Nanobody substitutions at the surface of a branched-chain amino acid aminotransferase

The target is a branched-chain amino acid aminotransferase from Candidatus Marsarchaeota, possibly just one domain of it.

Target sequence: MQSNDTLRAQLDEMRSKLLVYVNGRFVKANEPAISAFDHGLLYGDGVYEAIRKYGDKIFMLEEHIERLYESAKTLRINIPYTKEELARIVKQTVEKNALKDAYIRIIITRGYGKMGVDPRGCVEPTVLVMAEPREPIFMISTFL

The binder is a nanobody with this starting sequence: EVQLVESGGGLVQAGGSLRLSCVASGITSLSDAMAWYRQPPGNERDWVATIRNEVLLYADSVKGRFTVSRDNAKNTLYLQMNSLEPEDTATYYCWDYKRKIWGQGTLVTVSS

The two are predicted to dock like this:
Amino acid sequence: MQSNDTLRAQLDEMRSKLLVYVNGRFVKANEPAISAFDHGLLYGDGVYEAIRKYGDKIFMLEEHIERLYESAKTLRINIPYTKEELARIVKQTVEKNALKDAYIRIIITRGYGKMGVDPRGCVEPTVLVMAEPREPIFMISTFL
Amino acid sequence: EVQLVESGGGLVQAGGSLRLSCVASGITSLSDAMAWYRQPPGNERDWVATIRNEVLLYADSVKGRFTVSRDNAKNTLYLQMNSLEPEDTATYYCWDYKRKIWGQGTLVTVSS
């Protein structure tokens, strides 16, 4: 059984080598990246996509981005990027981390704002792109 | 009134270089997110490059040949274009994401 101190040390070791995209910056994955007053944290006010990279291929990247934009539209979150720009950010995130097989997450929140569920109190969306090493899921590769 | 004015376009032979400038007036600083677009003759406006804070993004067609940068002291966005090809012929526009304004454009013609 692993202690919390041992788990923290293992996570910090892995995450100190990874970079996360946050609103026009790449920051270390083991450092704070999001405001405590972000409505994504406070209220779950956001959308996300999870994407797999297998070798040189980011699986269904374009389709995931299309669905992300549809999800954002449903919540009336205006993603401040074009779809092509966001795809480039995903590619840069995996490139900067030198990842071959990866789990990628795109998260878009309503953003930093006033306390209260009213989204009109938010300044701008928070755009996060992160990735970490993940061994391929063989059945998904075989099926798709 | 905020205005974006592009300059530096012209006629250049294939393989040549140009540096475009986009000067912002009526503001104290450029927006955190600025972009270059281009419109080839008879075609729609295409994305070229974006600078968003410290992150630089490029369309595949220009990656490795073009560099976007800015000088905040001069309120100027730049596009350095190297190894120009005839397919780069277009009117080039700068775009301000925050203010949602375009410049007037500057024409680049690349002859073979």

The site centres on a target helix carrying Glu84, Glu85, Arg88, Ile89, Lys91 and Gln92. Beside it lie strand residues Tyr21, Arg25 and Phe26, and loop residues Asn23, Gly24, Pro80, Tyr81, Thr82 and Glu124. The nanobody approaches mainly through CDR2, with help from its framework and CDR3. Numbering is sequential along each chain rather than by an antibody scheme.

The structures and binding effects described here, however plausible, are computed and not measured. Every substitution is in the binder, and each variant is built on and compared with the reference, the best design up to that point.

1. Arginine 52 to lysine, glutamate 54 to leucine and tyrosine 58 to arginine, all in CDR2, are together predicted to be unfavorable for binding. Arg52 hydrogen-bonds to the target's Pro80 backbone, lies against Tyr81 and forms a salt bridge with Glu85; the lysine turns instead toward Asn23, Gly24 and Glu124. Leu54 keeps the backbone hydrogen bond to target Gly24 but loses the pairing with Arg25, while position 58 still only grazes Arg88. The lost charge pairs may matter, but no single substitution can be blamed.

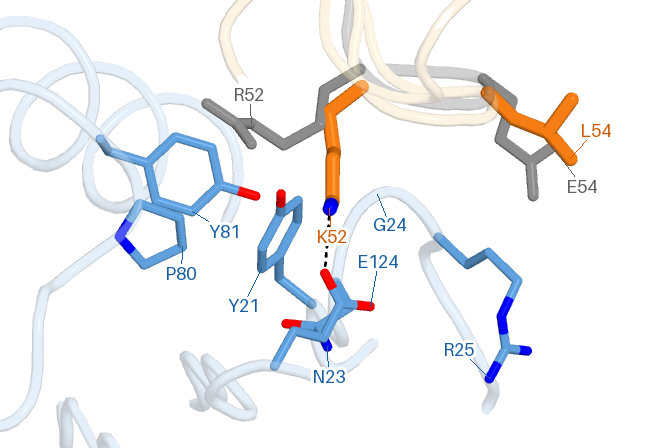
Arginine 52 to lysine and glutamate 54 to leucine near target Gly24, Arg25, Tyr81 and Glu124, with old side chains gray, new ones orange and target residues blue. The close-ups each come from a single predicted structure, whose polar contacts are dashed; the text goes by what most predictions agree on, which may be fewer bonds.

2. Tyrosine 97 to glutamate, in CDR3, is about binding-neutral in the model. Tyr97 rests against target Glu85 and hydrogen-bonds to it, whereas the glutamate puts a like charge nearby. That looks costly, so the contacts do not explain the even result. The reference stays.

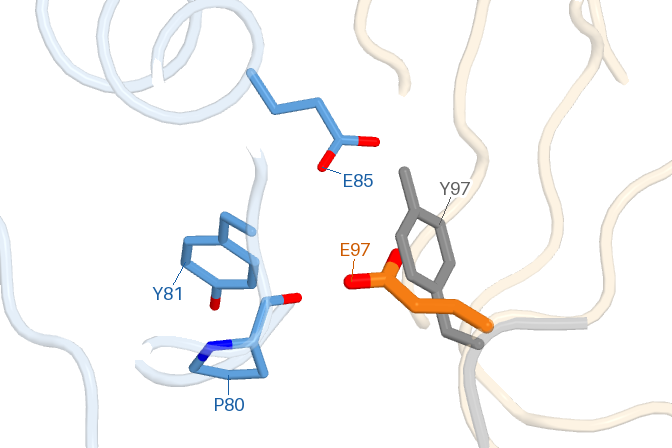
Tyrosine 97 to glutamate, with target Pro80, Tyr81 and Glu85.

3. Carrying leucine 57 to lysine in CDR2, the modelled complex appears far less stable than the reference. Leu57 nestles against Glu85, Arg88 and Ile89 on the target helix, and the variant cannot be placed reliably. A positive charge probably sits badly between an isoleucine and an arginine.

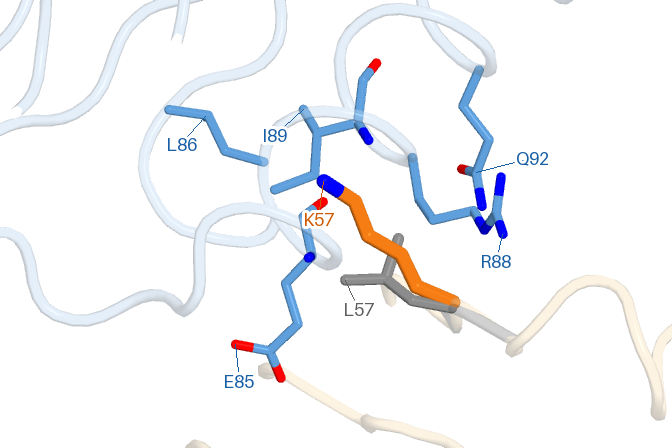
Leucine 57 to lysine, laid onto the earlier pose, with target Glu85, Arg88 and Ile89.

4. If we introduce threonine 50 to serine in CDR2, the prediction is tighter binding. Serine keeps the hydrogen bond to target Glu85, while both this position and binder Tyr97 stop pressing against that residue. Removing the methyl group may relieve crowding around the carboxylate. This variant becomes the reference.

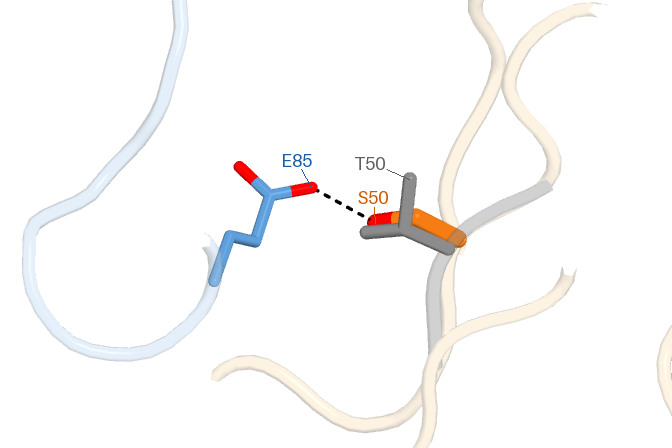
Threonine 50 to serine, beside target Glu85.

5. With arginine 52 to serine, the binder is expected to bind much less tightly. No dependable binding arrangement emerges. Serine is uncharged and presumably too short to span the target's Pro80, Tyr81 and Glu85 as arginine does.

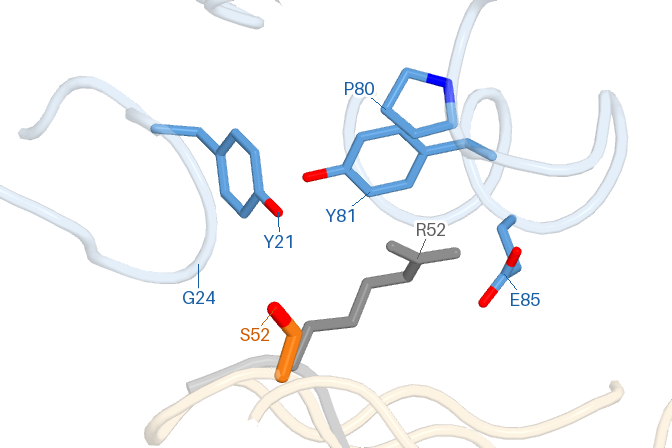
Arginine 52 to serine, laid onto the earlier pose, with target Pro80, Tyr81 and Glu85.

6. For arginine 52 to glutamate, the model gives severely impaired binding. The nanobody's position becomes uncertain. In the old arrangement, an acid would face target Glu85 and could not donate a hydrogen bond to the Pro80 carbonyl, which likely accounts for the result.

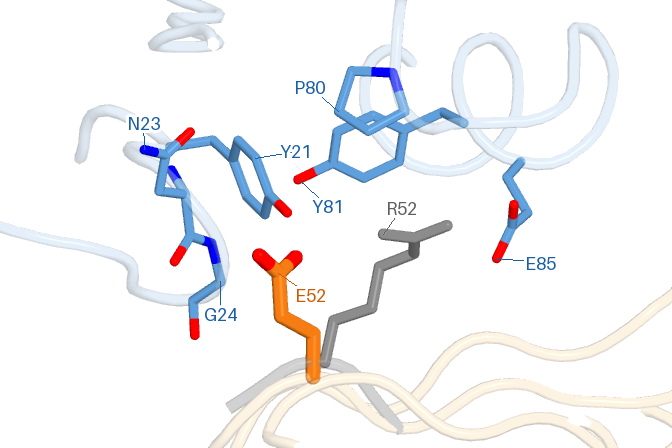
Arginine 52 to glutamate, superimposed on the earlier pose, with target Pro80, Tyr81 and Glu85.

7. Arginine 52 to phenylalanine, valine 55 to phenylalanine and leucine 56 to histidine, all in CDR2, have a strongly unfavorable predicted effect. In the reference, Val55 fits against the target's Tyr21, Gly24, Arg25 and Phe26, and the Leu56 backbone bonds to Gln92. The variant has no trustworthy placement. Losing Arg52 could be enough, so we learn little about the other positions.

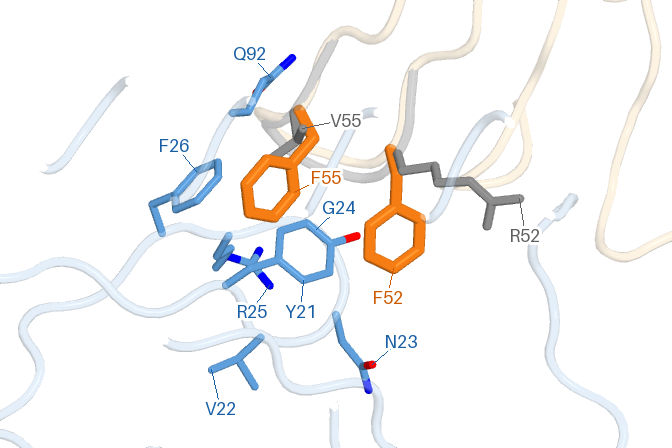
Valine 55 and arginine 52 to phenylalanine, laid onto the earlier pose, with target Tyr21, Gly24, Arg25 and Phe26.

8. Arginine 52 to asparagine is a large computed loss for binding. The model cannot settle on an interface. An amide can donate hydrogen bonds, but it seems to lack the reach and charge needed to engage the target's Pro80 and Glu85 together.

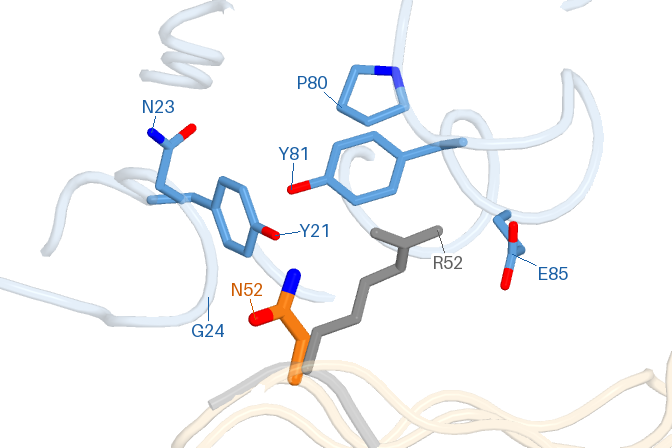
Arginine 52 to asparagine, with target Pro80, Tyr81 and Glu85.

9. Carrying arginine 52 to glutamine, leucine 57 to phenylalanine and alanine 59 to valine in CDR2, the predicted complex appears far less stable than the reference. Its geometry is unresolved. Glutamine cannot form the salt bridge to target Glu85, and the larger side chains might crowd the helix, although Ala59 only brushes target Glu84. These effects cannot be separated.

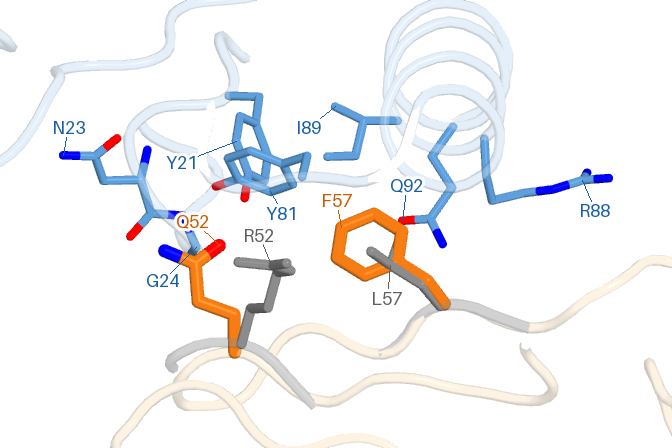
Arginine 52 to glutamine and leucine 57 to phenylalanine, laid onto the earlier pose, with target Tyr81, Arg88 and Ile89.

10. If we introduce arginine 52 to lysine alone, we can expect looser binding. Lysine reproduces the contacts with the target's Pro80, Tyr81 and Glu85, so their mere presence does not explain the drop. Arginine's broad, flat guanidinium may make them with better geometry than a single amine can.

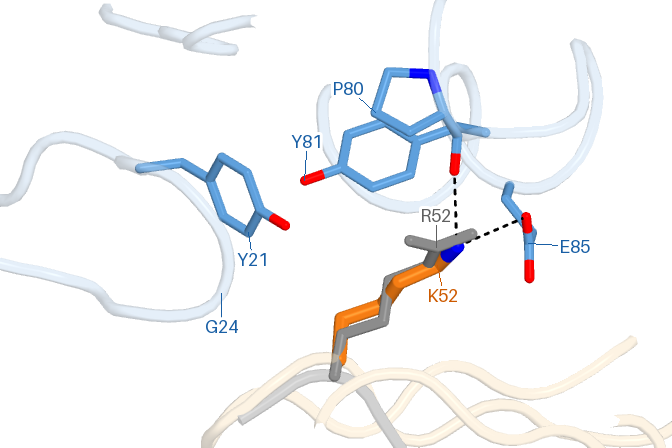
Arginine 52 to lysine, with target Pro80, Tyr81 and Glu85.

11. With aspartate 32 to asparagine in CDR1, plus leucine 56 to phenylalanine and tyrosine 58 to tryptophan in CDR2, the binder is expected to bind more tightly. Position 32 makes no lasting target contact either way, and position 56 keeps its backbone bond to target Gln92. Where Tyr58 only grazed target Arg88, Trp58 lies against Arg88 and Gln92 and bonds to Arg88 through its backbone. Binder Asp60 gains a salt bridge to target Lys91, while binder Glu54 loses its own to Arg25. The broad indole is a plausible contributor, but it is never tested alone. All three substitutions enter the reference.

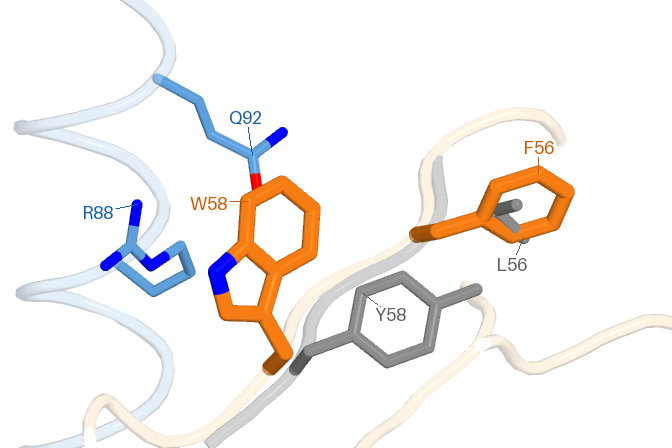
Tyrosine 58 to tryptophan and leucine 56 to phenylalanine, with target Arg88 and Gln92.

12. For arginine 52 to asparagine on this new background, the model gives greatly impaired binding. Asn52 touches target Gly24 and hydrogen-bonds to Tyr81, but the links to Pro80 and Glu85 are gone. Binder Glu54 recovers its salt bridge with target Arg25, apparently too little to compensate.

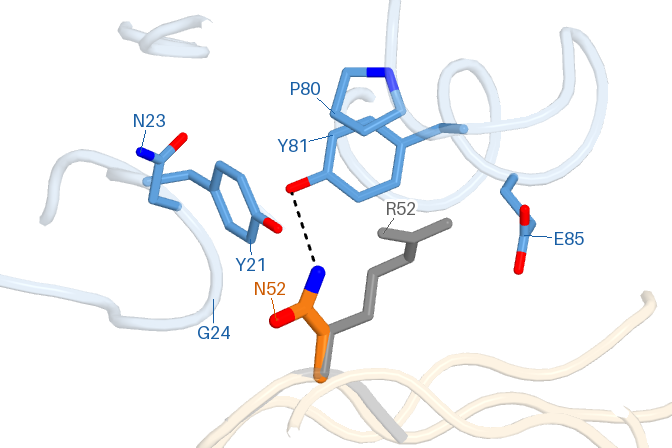
Arginine 52 to asparagine, with target Gly24, Pro80, Tyr81 and Glu85.

13. Tyrosine 97 to glutamate, tried on the current reference, is predicted to be favorable for binding. The hydrogen bond to target Glu85 disappears, and Glu97 only skims Pro80. The close like-charge approach of variant 2 is absent, perhaps because the intervening substitutions change the local fit, but the contacts offer no clear source for the gain. This variant becomes the reference.

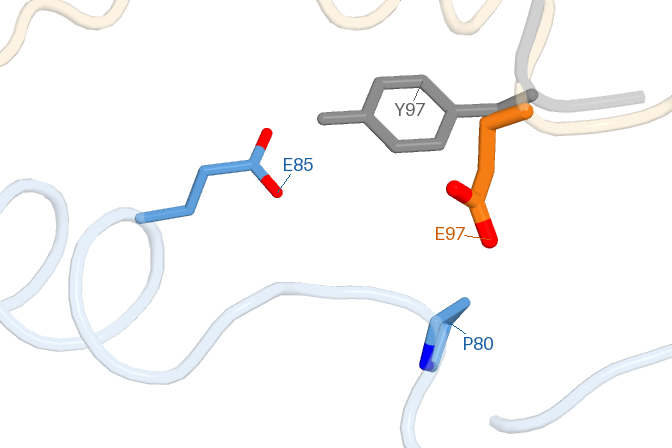
Tyrosine 97 to glutamate, with target Pro80 and Glu85.

14. Arginine 52 to leucine, phenylalanine 56 to leucine and leucine 57 to aspartate together are a large predicted loss for binding. No reliable complex is obtained. Position 52 loses its polar head, and position 57 offers a carboxylate where leucine covered the target's Arg88 and Ile89. Either could be responsible, and the reversion at 56 cannot be judged.

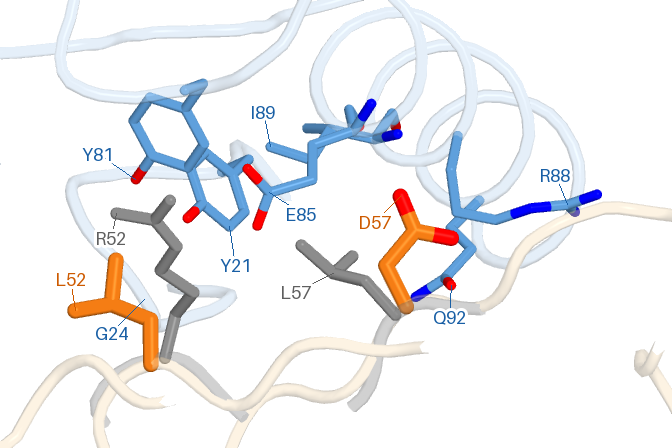
Arginine 52 to leucine and leucine 57 to aspartate, laid onto the earlier pose, with target Tyr81, Glu85, Arg88 and Ile89.

15. Carrying glutamate 54 to proline, the computed complex appears far less stable than the reference. Here Glu54 shares a backbone hydrogen bond with target Gly24 and again pairs with Arg25; the proline variant has no convincing placement. Proline removes the charge and the backbone NH and restricts the loop. Since the salt bridge was dispensable in variant 11, the backbone is the likelier problem.

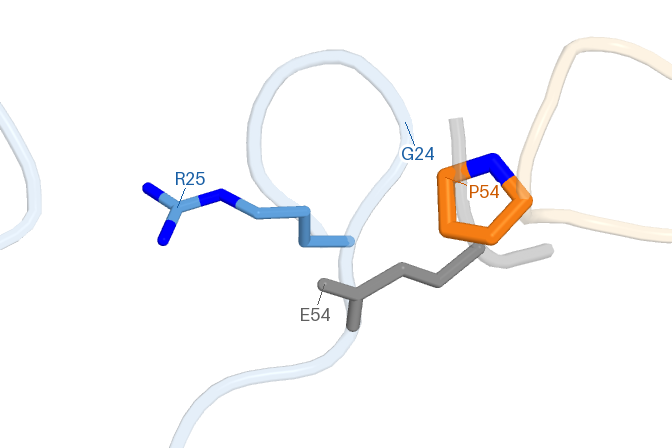
Glutamate 54 to proline, with target Gly24 and Arg25.

16. If we introduce serine 50 to glycine, the prediction is much looser binding. The model no longer positions the nanobody with any certainty. Glycine lacks the hydroxyl that both serine and threonine offer target Glu85, and may also make this stretch too flexible. Smaller seems to help only while the hydroxyl remains.

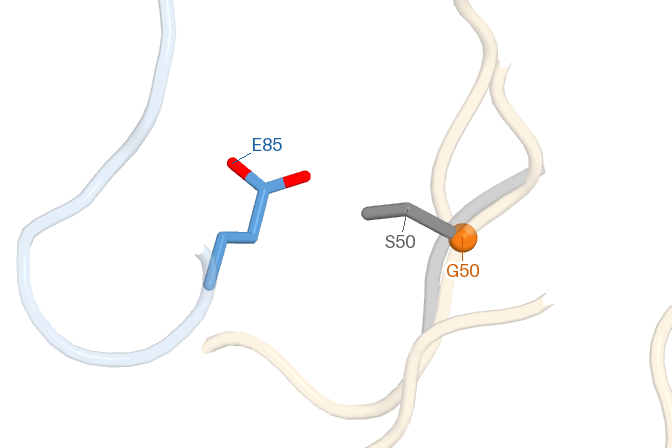
Serine 50 to glycine, laid onto the earlier pose, with target Glu85.

17. With arginine 52 to asparagine, leucine 57 to asparagine and alanine 59 to glycine, the binder is expected to bind far less tightly. The interface is again undefined. Leucine's nonpolar contact with target Ile89 is forfeited, but asparagine at 52 is already very damaging alone, so the cost of the other substitutions is unknown.

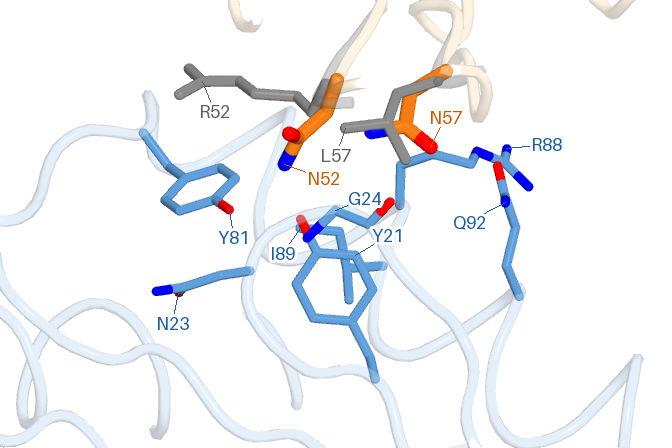
Arginine 52 and leucine 57 to asparagine, laid onto the earlier pose, with target Tyr81, Arg88 and Ile89.

18. For valine 55 to isoleucine, the model gives impaired binding. Isoleucine still meets the target's Tyr21, Gly24, Arg25 and Phe26, but both it and binder Glu54 lose their backbone hydrogen bonds to Gly24, and Glu54 no longer lies against Arg25. Binder Tyr37 and Leu57 pick up contacts with target Thr82 and Glu85, respectively. The extra carbon probably nudges CDR2 away from its backbone pairing.

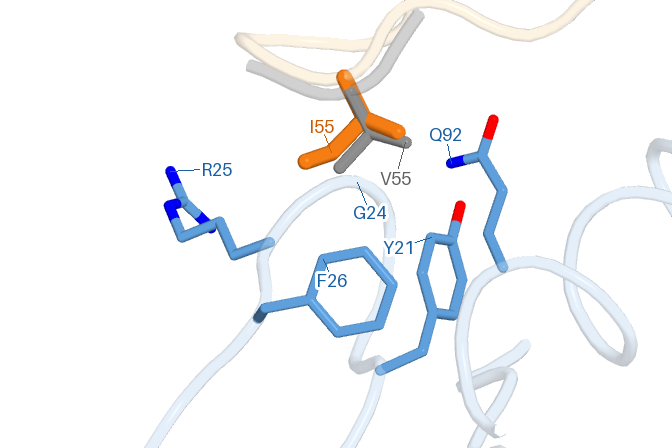
Valine 55 to isoleucine, with target Tyr21, Gly24, Arg25 and Phe26.

The best design overall is variant 13, which carries Asn32, Ser50, Phe56, Trp58 and Glu97. Its interface is confidently modelled, and its predicted binding is far better than the starting nanobody's.

Final sequence: EVQLVESGGGLVQAGGSLRLSCVASGITSLSNAMAWYRQPPGNERDWVASIRNEVFLWADSVKGRFTVSRDNAKNTLYLQMNSLEPEDTATYYCWDEKRKIWGQGTLVTVSS

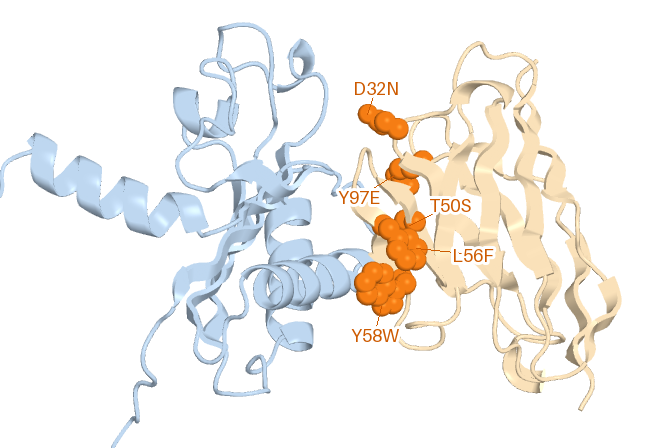
The whole final complex, with the target pale blue, the binder pale orange and side chains that differ from the start as orange spheres.

Against this target, the predictions favor a CDR2 that links the helix to the neighbouring strands and loops. Binder position 52 wants arginine, reaching the target's Pro80, Tyr81 and Glu85; even lysine falls short. Position 50 wants a small hydroxyl for Glu85, preferably serine. Positions 53 to 55 should preserve their bonds to the target's Asn23 and Gly24 backbone, with glutamate at 54 facing Arg25 and a compact valine at 55.

Along the helix, the favored arrangement has binder Leu57 against target Arg88 and Ile89, framework Trp47 against Glu84, Glu85 and Arg88, and Asp60 pairing with Arg88 and Lys91. In CDR3, binder Lys98 pairs with target Glu124. Trp58 is supported only in combination with Asn32 and Phe56, and the benefit of Glu97 depends on the background. The predictions argue against replacing Arg52, and against glycine at 50, proline at 54, extra bulk at 55 and lysine at 57.